The target is a transglycosylase SLT domain-containing protein from Rhodospirillales, and the sequence used here may represent just one domain of it. The site is a largely helical surface near its N-terminus, joined by a stretch near its C-terminus.

Target sequence: MPAPLLACVLAAAIRYDIPPRVFPTIWEVERGANGVVHRNADGSSDLGLMQINTRWVSVISKITHMPAVQTAARLVSDGCFNVAASAVVLRTYLDETHGDLMQAIGDYHSHTHGLNEDYQKKILEQARRLFPTPPAQ

Starting minibinder, 76 residues: MRFKDRDDLLDRIEEAFRGAKTERELLAVARRFRDEISSDDSAGLSPRAKRMLLKRLKDALEFLRFFRRYFGDDDD

The site includes the target's nonpolar Leu6, Leu10, Ile14, Pro20 and Phe131 and its charged Arg15, Asp17 and Arg21. All structures and binding changes here are predicted and scored by a computer model, with nothing measured in the lab. Every replacement is in the binder, and each mutant is built from and compared with the working design, the best one so far.

What happens with F63I and F67H, both in helix 3? The binder's Phe63 lies against target Leu6, Leu10, Pro20, Arg21, Pro24 and Phe131, and its Phe67 against target Met1 and Leu6. The mutant scores above the start and becomes the working design. Ile63 gives up the two target leucines but keeps its other partners, while His67 still touches target Leu6 and adds a hydrogen bond to the Met1 backbone. A polar ring may suit that exposed chain end, though neither replacement is tested alone.

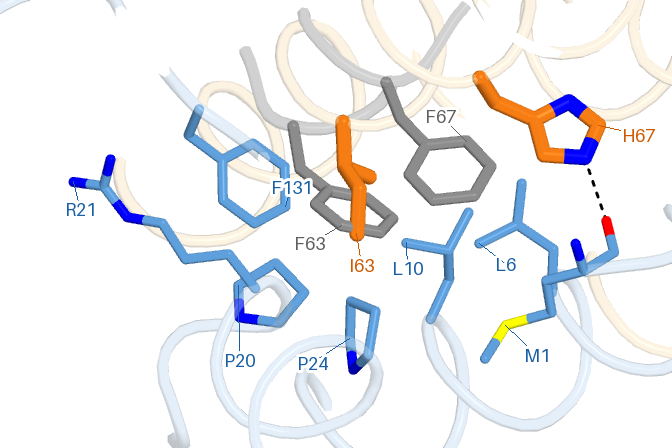
F63I and F67H near target Met1, Leu6, Pro20 and Phe131, with old side chains gray, new ones orange and target residues blue. Dashes in these pictures mark polar contacts in a single prediction; the discussion ignores those that don't recur across predictions.

How do R18A, I63L and Y70A fare? Arg18, in helix 1, only grazes target Cys8 and Cys80; in helix 3, Ile63 covers the target patch around Pro20, and Tyr70 now has no stable partner. The mutant scores about level, so the working design stands. Leu63 touches target Leu6, Pro20 and Phe131, and neither alanine makes a lasting contact. Position 63 seems to accept either aliphatic shape.

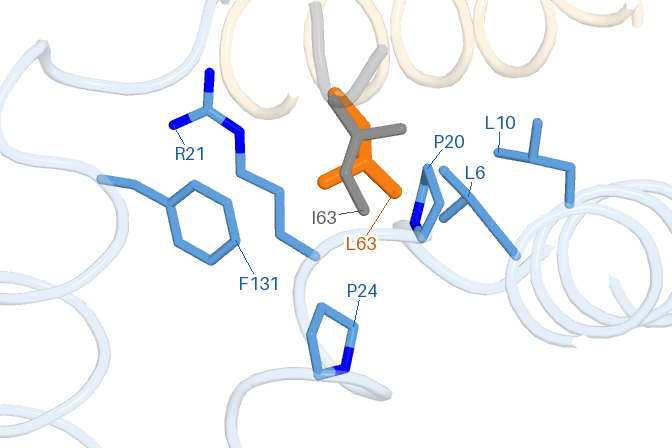
I63L beside target Leu6, Pro20, Arg21 and Phe131.

What about D11M, E23D and M52Y, one in each helix? The binder's Asp11 forms a salt bridge with target Arg15, while its Glu23 and Met52 just brush target Ala3 and Asp17, respectively. This mutant is predicted to bind far worse. Met11 and Tyr52 find no stable partner, and Asp23 stays marginal. Losing the charge pair with target Arg15 is the likeliest cause.

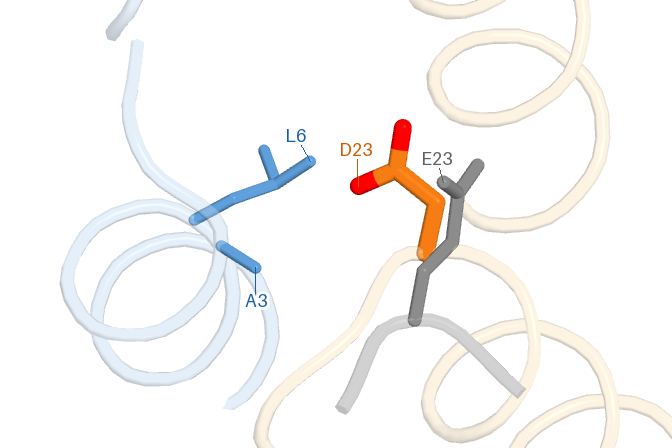
E23D beside target Ala3 and Leu6.

What if two acids become leucines, through E14L and D59L? Glu14, in helix 1, rests on target Ala11 and pairs with Arg15, and Asp59, in helix 3, touches target Pro20. The mutant is far inferior by the score. The model cannot place it reliably, so there are no new contacts to read, although leucine clearly cannot supply the salt bridge.

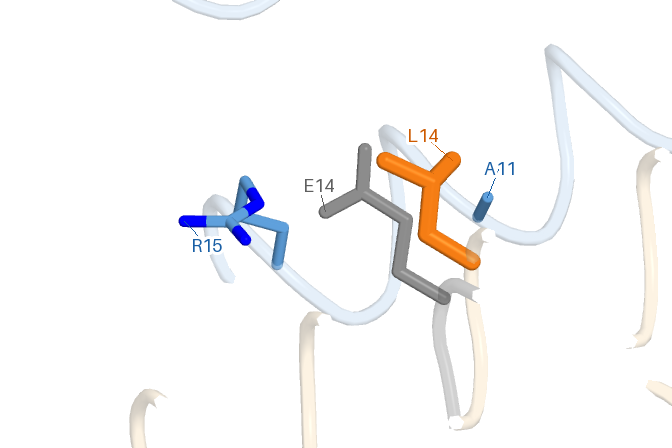
E14L with target Ala11 and Arg15.

Where do L26D, D59Y and R69I lead? Leu26, in helix 2, sits against target Ala3, Leu6 and Ala7; in helix 3, Asp59 meets target Pro20 and Arg69 has no regular contact. The mutant scores far below the working design. Asp26 now lies against target Ala7 and Leu10, Tyr59 stays on target Pro20, and Ile69 remains free. A short, charged side chain on a nonpolar surface probably pays heavily for shedding water.

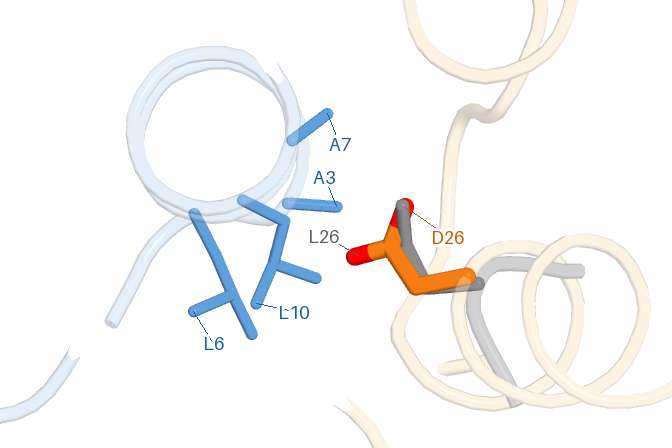
L26D among target Ala3, Leu6, Ala7 and Leu10.

What comes of shrinking one side chain and enlarging another, with L26V and A60M? The binder's Leu26 covers the target surface around Leu6, and its Ala60, in helix 3, touches target Leu10. Predicted binding is far worse, and no dependable complex emerges. Valine may fall short of the surface, or methionine may crowd a space that suits alanine.

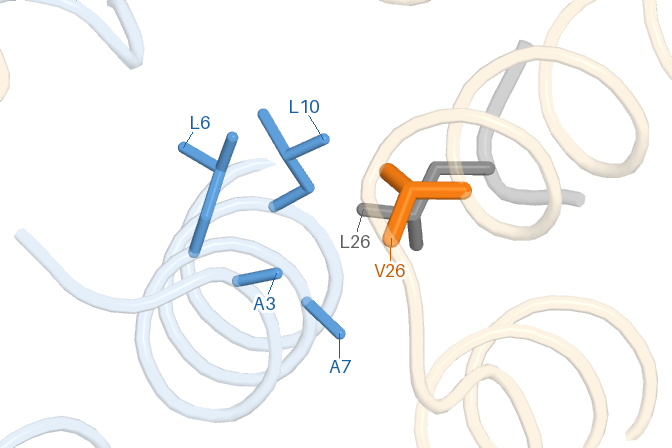
L26V with target Ala3, Leu6, Ala7 and Leu10.

How does D59Y do when paired with Y70K? The binder's Asp59 touches target Pro20, and its Tyr70 has no settled contact. The mutant scores below the working design. Tyr59 keeps the proline contact, and Lys70 skims target Leu130. As in the earlier D59Y mutant, the binder's Arg56 trades packing on target Ile18 and Pro19 for a hydrogen bond to the Ile14 backbone, and its Ala60 leaves target Leu10. The repeated pattern suggests that the bulky ring shifts how helix 3 sits.

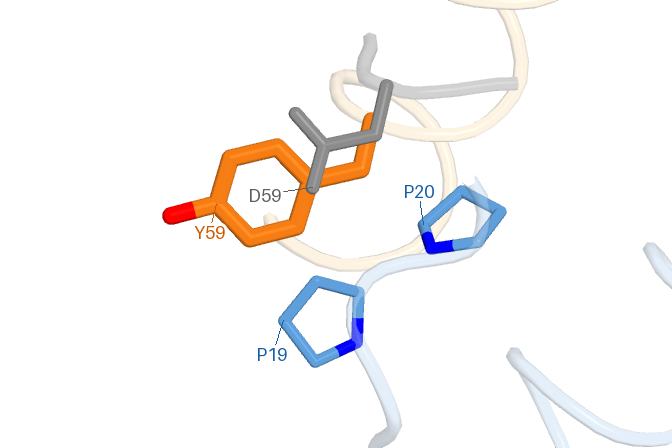
D59Y beside target Pro19 and Pro20.

Does trimming helix 3 with M52A and F71A matter? The binder's Met52 hardly reaches target Asp17, and its Phe71 has no persistent partner in the working design. The score is essentially unchanged, and the replacements are not kept. The alanines are just as peripheral, so the larger side chains probably contribute little.

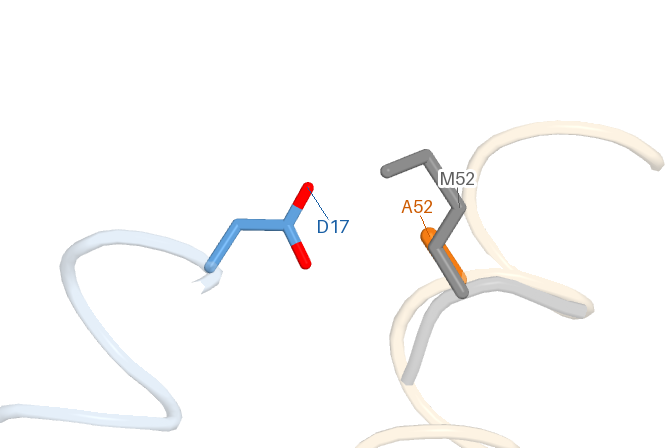
M52A beside target Asp17.

What follows from E14Y, R56A and L64Y? The binder's Glu14 pairs with target Arg15. In helix 3, Arg56 lies along target Ile14, Ile18 and Pro19 and forms a salt bridge with Asp17, while Leu64 touches target Leu6 and Leu10. The mutant scores far below the working design and has no trustworthy placement. Removing the well-connected arginine or forcing a ring against the leucines could each account for that.

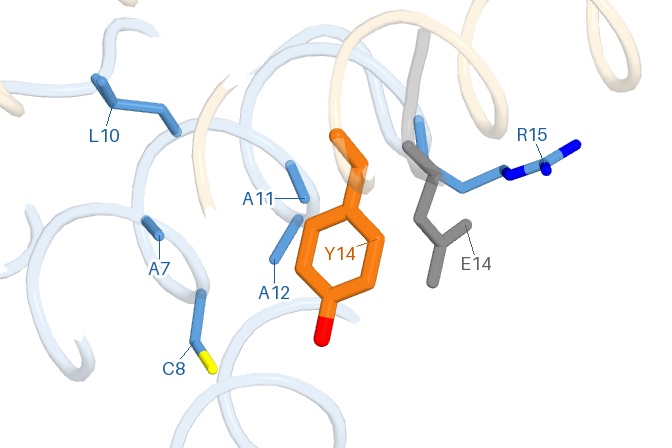
E14Y laid onto the working design's pose, near target Ala11 and Arg15.

What if a ring moves between helices, through F17L and L26F? Phe17, in helix 1, covers target Leu10, Ala11 and Ile14, and Leu26, in helix 2, covers target Ala3, Leu6 and Ala7. The exchange is predicted to bind far worse. Leu17 no longer reaches target Ile14, Phe26 trades target Ala3 for Leu10, and the binder's His67 loses its hydrogen bond. Both positions remain nonpolar, so shape is the likely issue.

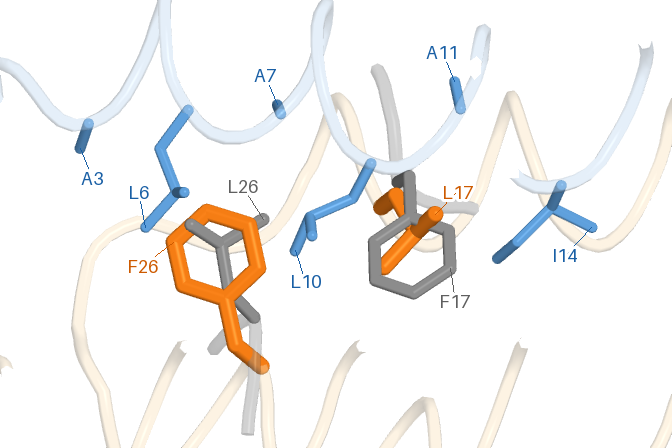
F17L and L26F along target Ala3, Leu6, Leu10 and Ile14.

How do two lysines, R18K and L26K, compare? The binder's Arg18 is at the fringe by target Cys8 and Cys80, whereas its Leu26 is seated on target Ala3, Leu6 and Ala7. The mutant roughly ties with the working design, which stays. Lys18 remains marginal, and Lys26 rests on target Leu6 and Ala7. Its long hydrocarbon stem can plausibly stand in for leucine while its charge reaches water, something aspartate is too short to do.

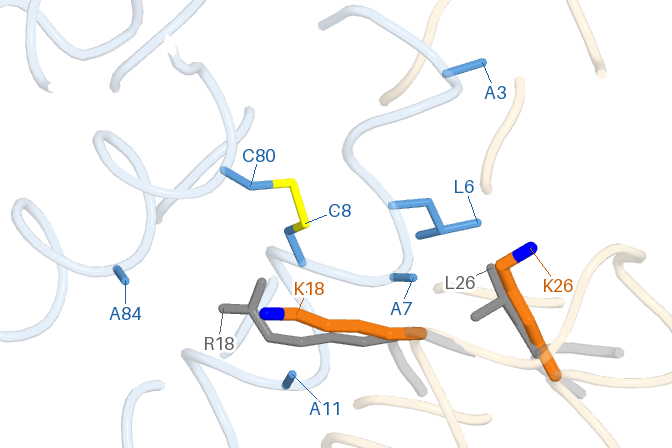
L26K and R18K near target Leu6, Ala7, Cys8 and Cys80.

What does E14Y do alongside Y70F? The binder's Glu14 contacts target Ala11 and Arg15, and its Tyr70 has no firm partner. The result is about even by the score, and neither replacement is adopted. Tyr14 lies against the same two target residues without a salt bridge, while Phe70 touches target Pro24 and Phe131 and forms a backbone hydrogen bond with Met1. New packing may offset the lost charge pair, which points toward R56A or L64Y as the trouble in the earlier E14Y mutant.

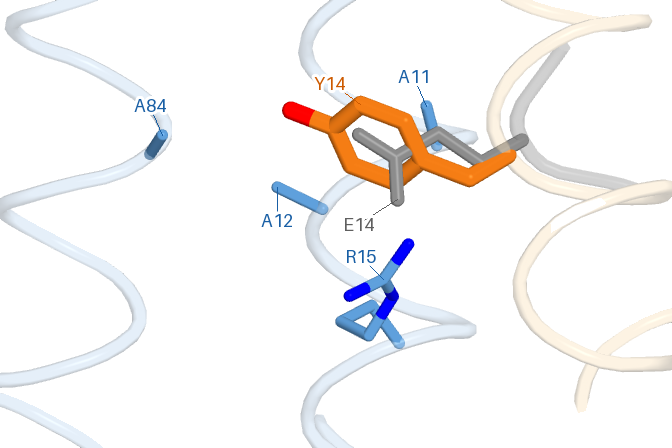
E14Y beside target Ala11, Ala12 and Arg15.

What is the effect of F17T, L26Y and H67G? The binder's Phe17 and Leu26 cover the target helix from Ala3 to Ile14, and its His67 touches target Leu6 and bonds to the Met1 backbone. The mutant is far inferior by the score, with no reliable bound arrangement. As in the earlier exchange, position 17 shrinks while position 26 gains a ring, which may spoil the fit; glycine may also loosen helix 3.

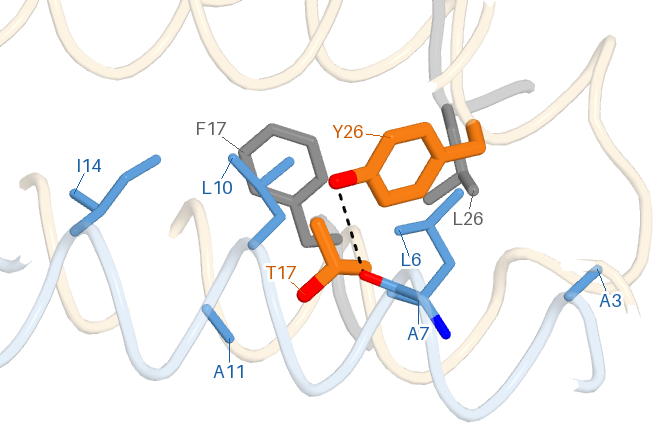
L26Y and F17T with target Leu6, Ala7, Leu10 and Ile14.

How does the design respond to L26H, R56Y and A60R? The original side chains meet the target around Leu6, Asp17 and Leu10, respectively. The mutant is predicted to bind far worse, and its position on the target is uncertain. Contacts cannot settle why, but tyrosine cannot keep the salt bridge to target Asp17, and arginine is large and charged for a spot facing leucine.

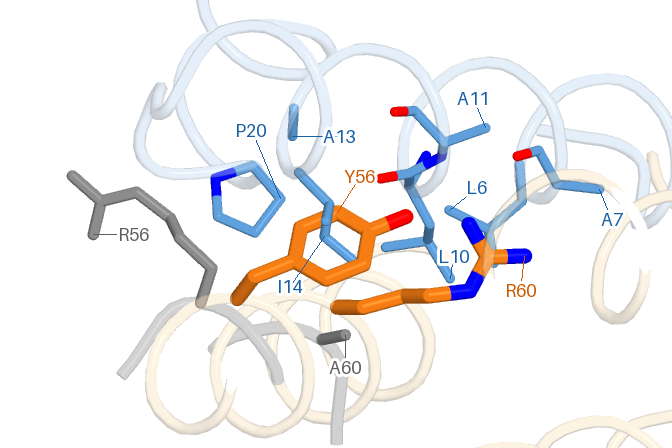
R56Y and A60R laid onto the working design's pose, near target Leu10, Ile14 and Pro20.

What do L10A, L53W and F66N bring? The binder's Leu10, in helix 1, leans on target Ile14 and Arg15; in helix 3, Leu53 grazes target Ile14 and Phe66 touches target Phe131 and Pro132. The mutant scores far below the working design. Trp53 does settle against target Ile14, but Ala10 and Asn66 hold no stable contact. The added ring apparently cannot make up for the lost packing.

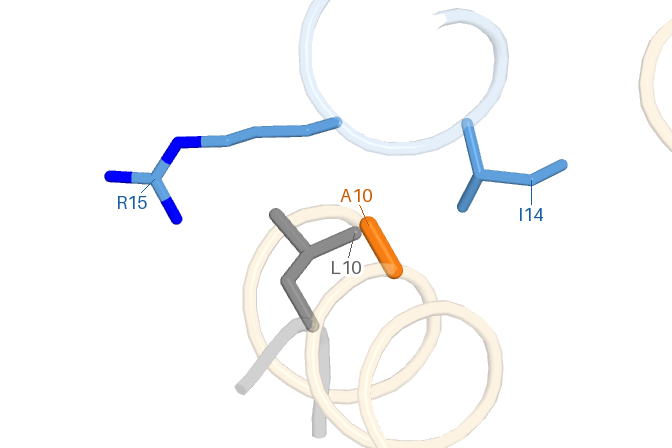
L10A beside target Ile14 and Arg15.

What results from E23Y, M52R and F66E? The binder's Glu23 and Met52 only skim target Ala3 and Asp17, while its Phe66 rests on target Phe131 and Pro132. The mutant is superior by the score and becomes the working design. Tyr23 lies against target Pro2, Ala3 and Leu6 and hydrogen-bonds to the Met1 backbone, as the binder's His67 gives up that bond. Arg52 forms a salt bridge with target Asp17, and Glu66 another with target Arg21. Wider coverage and matched charges at the rim probably help, though their shares cannot be separated.

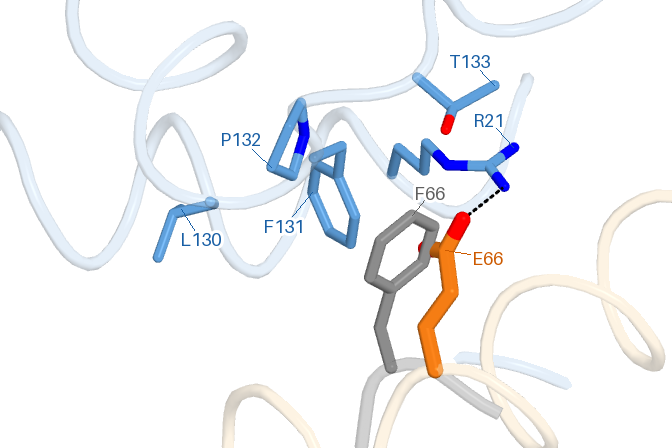
F66E near target Arg21, Phe131 and Pro132.

What changes with D5N, P47A and D59Q? The binder's Asp5, in a loop, and Pro47, in helix 3, have no regular target partners, and its Asp59 touches target Pro20. The mutant scores about the same and is not carried forward. Asn5 and Ala47 stay out of contact, and Gln59 still meets the proline, which suggests that a moderately sized polar side chain is enough there.

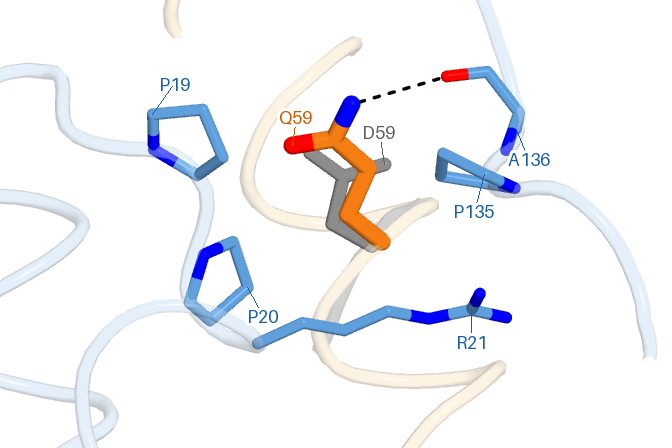
D59Q near target Pro19, Pro20 and Arg21.

The best design overall carries E23Y, M52R, F63I, F66E and F67H. It is predicted to bind better than the start, and its interface is modelled with confidence.

Final sequence: MRFKDRDDLLDRIEEAFRGAKTYRELLAVARRFRDEISSDDSAGLSPRAKRRLLKRLKDALEILREHRRYFGDDDD

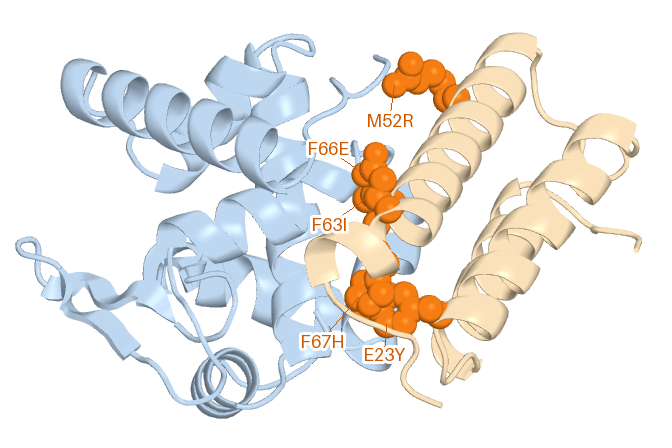
The whole final complex, with the target pale blue, the binder pale orange and the side chains that differ from the start as orange spheres.

For this target, the predictions favor a closely fitted nonpolar center over its Leu6, Leu10 and Ile14. On the binder, that means keeping Leu10, Ile13, Phe17, Leu57 and Leu64, a small Ala60, and isoleucine or leucine at 63. Position 26 seems to need a flexible aliphatic chain, with leucine serving and lysine tolerated. Around this center they favor complementary charges: binder Asp11 and Glu14 facing target Arg15, binder Arg52 and Arg56 facing target Asp17, and binder Glu62 and Glu66 facing target Arg21. Tyrosine is tolerated at 14, and at 23 it offers both packing and a hydrogen bond to the target's N-terminus.

The predictions disfavor mutants that shrink binder positions 10 or 17, remove the charge at 11 or 56, enlarge 60 or 64, put tyrosine at 59, or place aspartate, valine or a ring at 26. Each of these comes with other replacements, so they are best read as cautions drawn from combinations.